# Interface review of a minibinder against a pyridoxamine 5'-phosphate oxidase domain protein

The target was Pyridoxamine 5'-phosphate oxidase N-terminal domain-containing protein.

Target sequence: MKVKTRIFQFLFADGKKVYFGTSSEKPVYAQLQVNPQVSFCTYPKDFSSVVSINGKVIFVEDIKLKTRVLDENPGIKGIYKTPDNPTFKIFYIDTEEVETFSFSEGPKTHTLR

Starting binder sequence: ELTLIEIIALAFGIPPTEESVRRYLREYAESHIIPPRDPNYRLVARPFEGELAAFLRKRDRYYPVERAPANQ

Structure prediction before any mutation:
Amino acid sequence: MKVKTRIFQFLFADGKKVYFGTSSEKPVYAQLQVNPQVSFCTYPKDFSSVVSINGKVIFVEDIKLKTRVLDENPGIKGIYKTPDNPTFKIFYIDTEEVETFSFSEGPKTHTLR
Amino acid sequence: ELTLIEIIALAFGIPPTEESVRRYLREYAESHIIPPRDPNYRLVARPFEGELAAFLRKRDRYYPVERAPANQ
């Protein structure tokens, strides 16, 4: 099963980890279980600069983290209501590599500290 | 050596704080999670940005954007 491109909202970062949410009811949840190696690609609408964060998806069950996400994101809270909703899943990308592109500098690969 | 937040902030020309990065990504950027680098995958580049498409092809393959909604 291949992971297809999906739009995701960046929630926050913690060191080399970038956090996102999803529902276990969505096809993307099953896809990430089978193929956890992904790229998080983000860019402004004019494509003037692109960041690709490459790494492995890790799902976490952390009620404090889920509570924080709902408190900080009213739209997400509207979907899941409570942090213990069994369909509400949080994951992060354990970053292995970051690539960037801009028209002035071209493509670059970055080592994280 | 840079942190993840610092790399993102430099790429977008914004202050190197989590708050500024989060705000920028929510307000001004599109963000996707795409398949791993696989020669048979393509990322959909905007048709008007040949350098971006070339960059994404050079990185591996550009990937098609899935039409289904990706609600969070």
């Amino acid at each position: 099963m291949k992971v297809k491109t999906r739009i995701f909202q960046f929630l926050f970062a913690d060191g080399k980890k970038v956090y996102f949410g999803t529902s276990s009811e969505k096809p993307v949840y099953a896809q990430l279980q089978v193929n956890p190696q992904v790229s998080f690609c983000t860019y402004p609408k004019d494509f003037s600069s692109v960041v690709s964060i490459n790494g492995k998806v890790i799902f976490v069950e952390d009620i404090k983290l889920k509570t924080r996400v709902l408190d900080e994101n009213p739209g997400i809270k509207g979907i899941y209501k409570t942090p213990d909703n069994p369909t509400f899943k949080i994951f992060y990308i354990d970053t292995e590599e970051v690539e960037t592109f801009s028209f002035s500098e071209g493509p670059k690969t970055h080592t994280l500290r | 050596e840079l942190t993840l937040i610092e790399i993102i902030a430099l790429a977008f020309g914004i202050p190197p704080t989590e708050e500024s990065v989060r705000r920028y990504l929510r307000e001004y950027a599109e963000s996707h999670i795409i398949p791993p680098r696989d020669p048979n995958y393509r990322l959909v580049a905007r048709p008007f940005e040949g350098e971006l498409a070339a960059f994404l092809r050079k990185r591996d393959r550009y990937y098609p954007v899935e039409r289904a909604p990706a609600n969070q």

All structures and binding outcomes here were predicted by computation, and none was measured in an experiment.

## The binder's strands and first helix, around target residues 42 to 51

Step 1 was E30F, and with it the binder was predicted to bind about as well as the starting design. Like the glutamate, the phenylalanine in strand 1 made backbone hydrogen bonds to target T42 and Y43 and rested against Y43. It also reached target K45, while binder R37 lost its salt bridge to target E97. The position seemed to work mainly through its backbone. The start remained the incumbent, the best design so far.

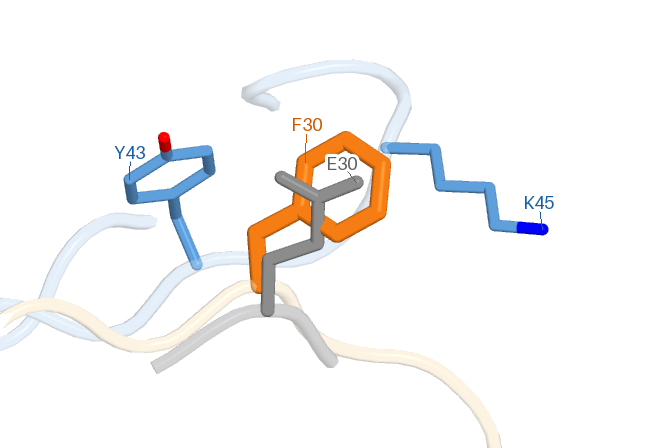
E30F, with the old side chain in gray, the new one in orange, and target Y43 and K45 in blue. In every panel, a dashed line is a polar contact in that particular model; a bond that most other predictions lack is treated as absent in the text.

For step 2, L52P, the computed binding call was a gain. Proline kept the leucine's contact from strand 3 to target F47. Elsewhere, binder A45 met F47, binder H32 hydrogen-bonded to target T5, and binder L56 replaced P35 against target V3. Proline restricts the backbone, which may have settled the surrounding strands. The swap was carried forward.

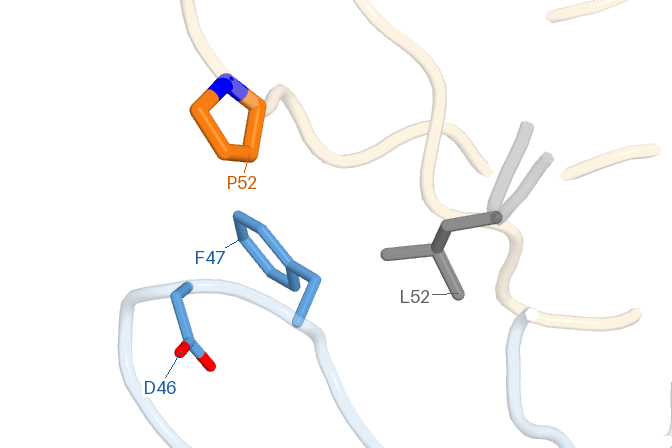
L52P beside target D46 and F47, with the old binder laid onto the new pose.

In step 3, F12Y likely lost to the incumbent on predicted binding. Binder F12, in helix 1, had nestled among target T42, Y43, P44, S49 and V51. Tyrosine added a hydrogen bond to the T42 backbone but gave up Y43. The new bond may not have repaid the cost of burying a hydroxyl.

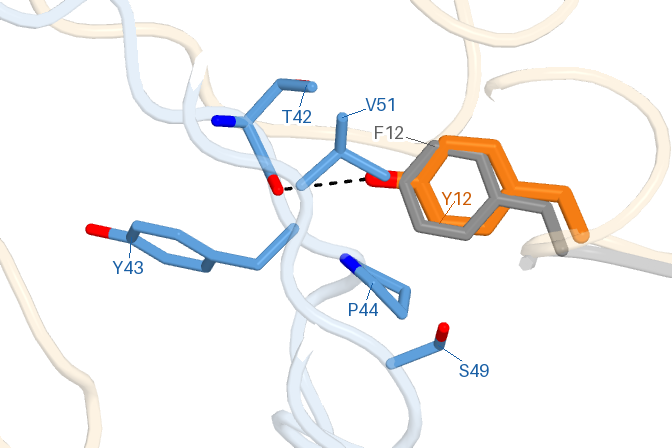
F12Y among target T42, Y43, P44, S49 and V51.

The A53E mutant of step 4 was expected to bind less tightly than the incumbent. The alanine in strand 3 had only grazed target F47, and the variant could not be placed on the target with confidence. A charge may be unwelcome beside that aromatic ring, but there were no reliable contacts to confirm this.

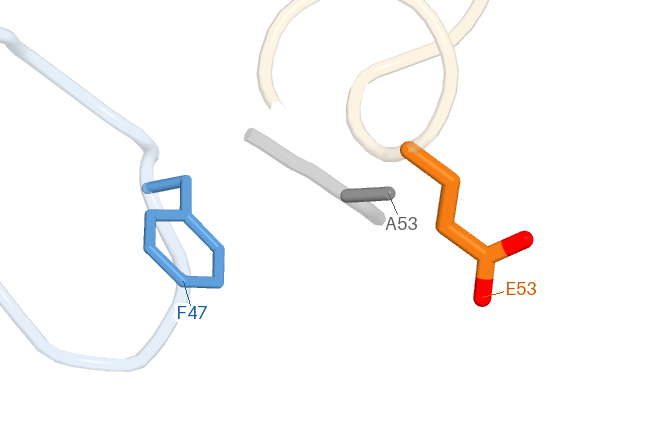
A53E near target F47.

Step 5, F12L, brought a decline in predicted affinity. Of the target residues around the binder's phenylalanine, leucine held only V51, letting go of T42, Y43, P44 and S49. Together with the tyrosine result, this suggested a site suited to a broad, wholly nonpolar ring. The binder kept F12.

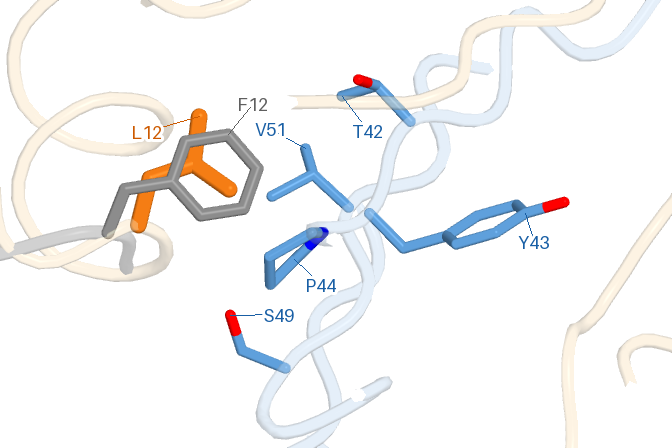
F12L with target T42, Y43, P44, S49 and V51.

## Strand 1 and the turn into strand 2

With I34A in place at step 6, the binder was predicted to bind far better. Alanine preserved both the isoleucine's contact with target T5 and its backbone pairing with target S39. Farther away, binder L4 gained target T95 and V98, and binder Y24 gained target P44. The unchanged local contacts did not explain so large an effect, though a smaller side chain may have let the paired strands seat more comfortably. The incumbent became L52P/I34A.

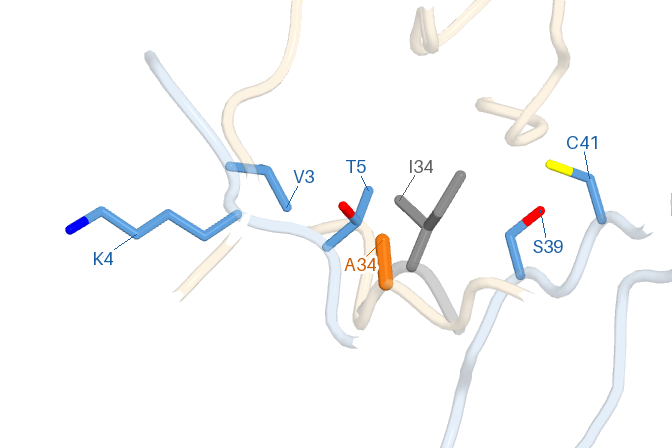
I34A with target V3, K4, T5, S39 and C41.

The modelled call for step 7, R37P, was a gain in binding. In the incumbent this loop arginine touched only target M1, its original salt bridges having already gone. Proline lay against both target M1 and V3, and binder P35, Y41 and L56 also picked up contacts on that segment. A stiffer, uncharged loop plausibly suited these nonpolar residues. R37P joined the incumbent.

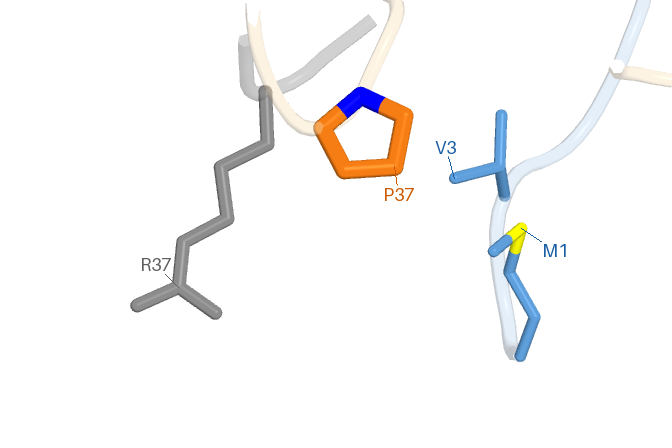
R37P next to target M1 and V3.

In step 8, R42K likely tied with the incumbent on predicted binding. The arginine in strand 2 had formed salt bridges with target E97 and E99. Lysine kept the E97 bridge, still touched target S52 and E99, and added target N54. Either positive side chain appeared adequate for this acidic patch, and the arginine stayed.

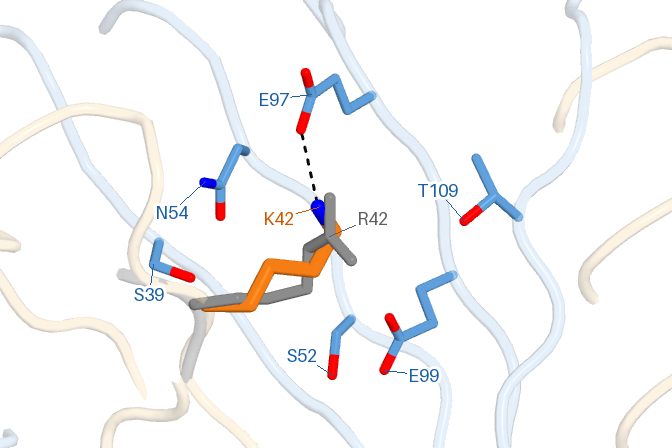
R42K with target residues including S52, N54, E97 and E99.

## Helix 2 and the binder's tail

Step 9's L25W mutant was expected to bind more weakly than the incumbent. The leucine in helix 2 had leaned on target F10 and T42. Tryptophan kept both, extended to target V18 and F40, and hydrogen-bonded to T42. However, binder F12 lost target S49 and V51, and binder A11 lost target T100. The larger ring apparently won its contacts at the expense of helix 1.

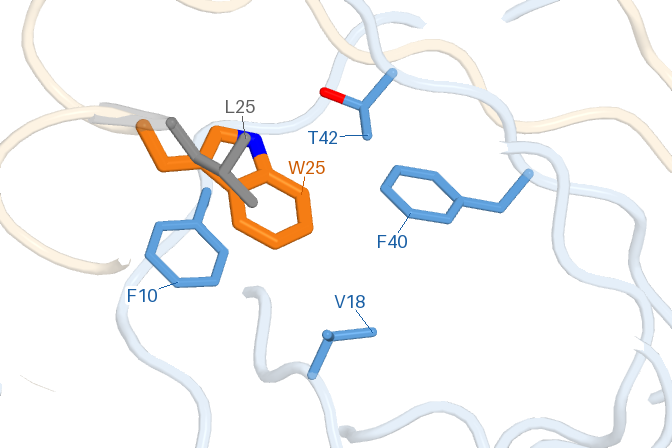
L25W among target F10, V18, F40 and T42.

At step 10, A68K produced a steep decline in computed affinity. The alanine in the binder's tail had sat against target K4 and R6 while pairing with the backbone of target T5. Lysine retained those contacts but put a positive charge close to both basic side chains, making repulsion the likeliest cause.

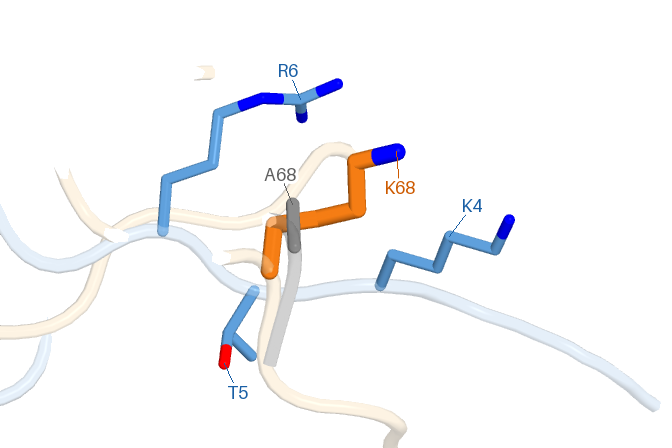
A68K beside target K4, T5 and R6.

## The strands along target residues 40 to 54

Step 11 was the reversal P52L, and with it the binder was predicted to bind far worse. Proline by then touched target Y43 as well as F47, whereas leucine reached only F47. The pose shifted, breaking the backbone pairing of binder Y28 with target K45 and parting binder Y24 from target P44. This agreed with step 2 and suggested that the proline helped position the binder as a whole.

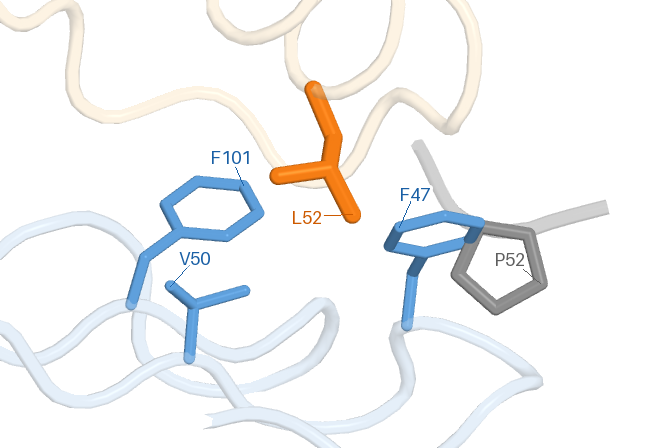
P52L with target F47, V50 and F101, the old binder superimposed on the new pose.

For S31D in step 12, the predicted binding call was a heavy loss. The serine in strand 1 had paired with the backbone of target F8, touched target F40 and hydrogen-bonded to target T42. The variant yielded no trustworthy pose. A larger, charged group probably could not fit where the small hydroxyl had sat beside an aromatic ring.

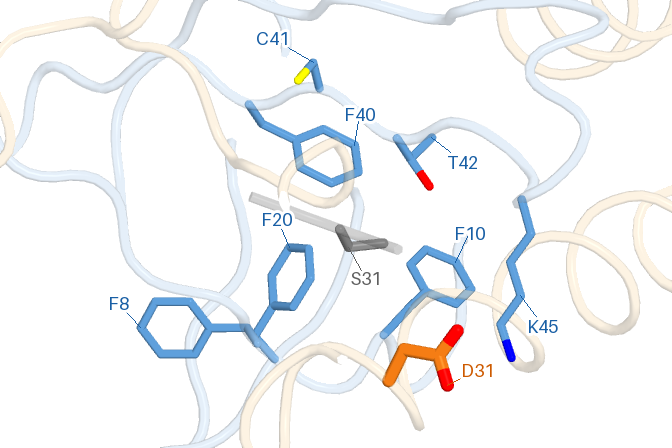
S31D laid onto the earlier design's pose, with target residues including F8, F40 and T42.

In step 13, Y41Q likely lost to the incumbent by a wide margin in modelled binding. The loop tyrosine had rested on target M1, with its backbone hydrogen-bonded to target N54. Glutamine made no lasting contact with the target. Since the backbone bond vanished too, the ring may have been holding this stretch of loop in place.

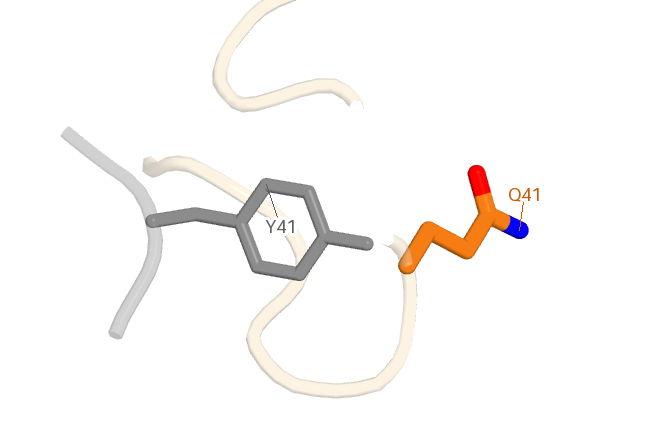
Y41Q with the old binder laid onto the new pose and no target residue near enough to draw.

## Helix 1 beside target S49 and T100

The A11L mutant of step 14 was expected to bind much less tightly than the incumbent. Alanine had touched target T100 and made a backbone hydrogen bond to target S49. Leucine touched both residues, but the hydrogen bond was gone. Its bulk presumably kept the end of the helix from approaching closely, and the alanine was retained.

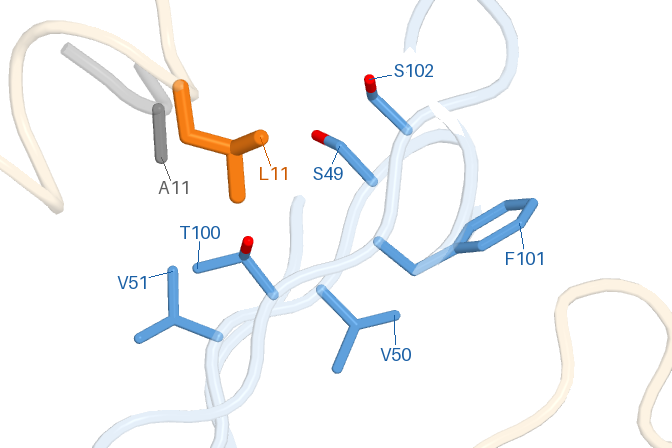
A11L with target residues including S49, V51 and T100.

## The loops and strand around the target's N-terminus

Step 15, P35I, registered an improvement in predicted affinity. The loop proline had touched target V3, whereas isoleucine engaged a different patch, target Q31, L32 and N35. Binder P39 also gained a backbone hydrogen bond to target N54. A branched nonpolar side chain on a freer backbone may have been better able to reach the target helix. The swap was added to the incumbent.

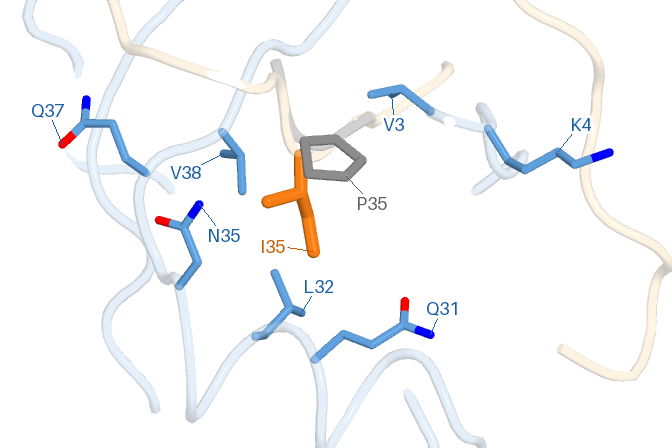
P35I with target residues including V3, Q31, L32 and N35.

With A34F at step 16, the binder was predicted to bind far worse. Phenylalanine kept alanine's contacts with target T5 and S39 and added target V3 and C41. Yet binder L4 lost target T95 and V98, the same contacts that had appeared with I34A. Both isoleucine and phenylalanine thus fared much worse than alanine, suggesting that bulk here disturbed the binder's overall seating.

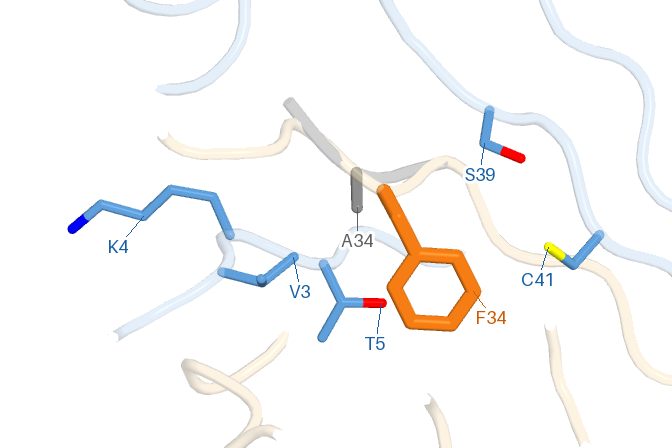
A34F among target V3, K4, T5, S39 and C41.

The computed binding call for step 17, E66K, was a large loss. The glutamate in the binder's tail had formed a salt bridge with target K4 and paired with the backbone of target T5. Lysine kept neither and found no stable partner. As with A68K, a positive charge seemed poorly suited to this basic segment.

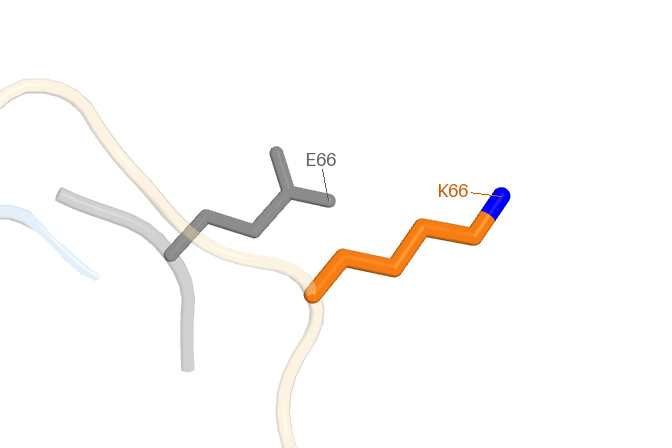
E66K with the old binder superimposed on the new pose and no target residue within drawing range.

## The whole interface

The best design was I34A/P35I/R37P/L52P. It was predicted to bind far better than the start, and its interface was modelled with confidence.

Final binder sequence: ELTLIEIIALAFGIPPTEESVRRYLREYAESHIAIPPDPNYRLVARPFEGEPAAFLRKRDRYYPVERAPANQ

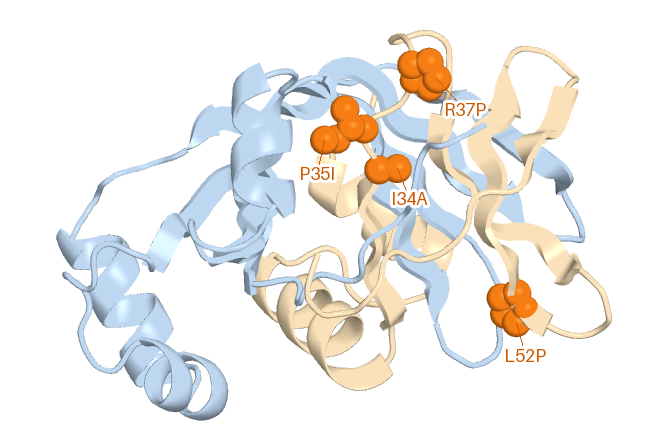
The final complex, with the target in pale blue, the binder in pale orange, and side chains that differ from the start as orange spheres.

The predictions favored a binder whose strand 1 paired with the target backbone at S39, C41 and Y43 on one side and R6 and F8 on the other. That strand did best with a small, neutral serine at 31 and alanine at 34, while position 30 accepted glutamate or phenylalanine. Binder I33 filled a hydrophobic cluster including target F8, F20, F40 and F91, although it was never varied.

In the binder's helices, the preferred residues were alanine at 11, phenylalanine at 12 and leucine at 25. Beyond strand 1, the models favored isoleucine at 35 against the target helix, proline at 37 and tyrosine at 41 against target M1, and proline at 52 against target Y43 and F47. Charge was best matched locally, with arginine or lysine at binder 42 facing target E97 and E99, and glutamate at binder 66 facing target K4.

The predictions argued against positive charge at binder 66 or 68, negative charge at 31 or 53, and extra bulk at 11, 25 or 34. They also disfavored removing the ring at 12 or 41, or adding a hydroxyl at 12. Extra contacts at the swapped residue were an unreliable guide, since the large rings at 25 and 34 touched more of the target while helix 1 lost contacts and predicted binding fell.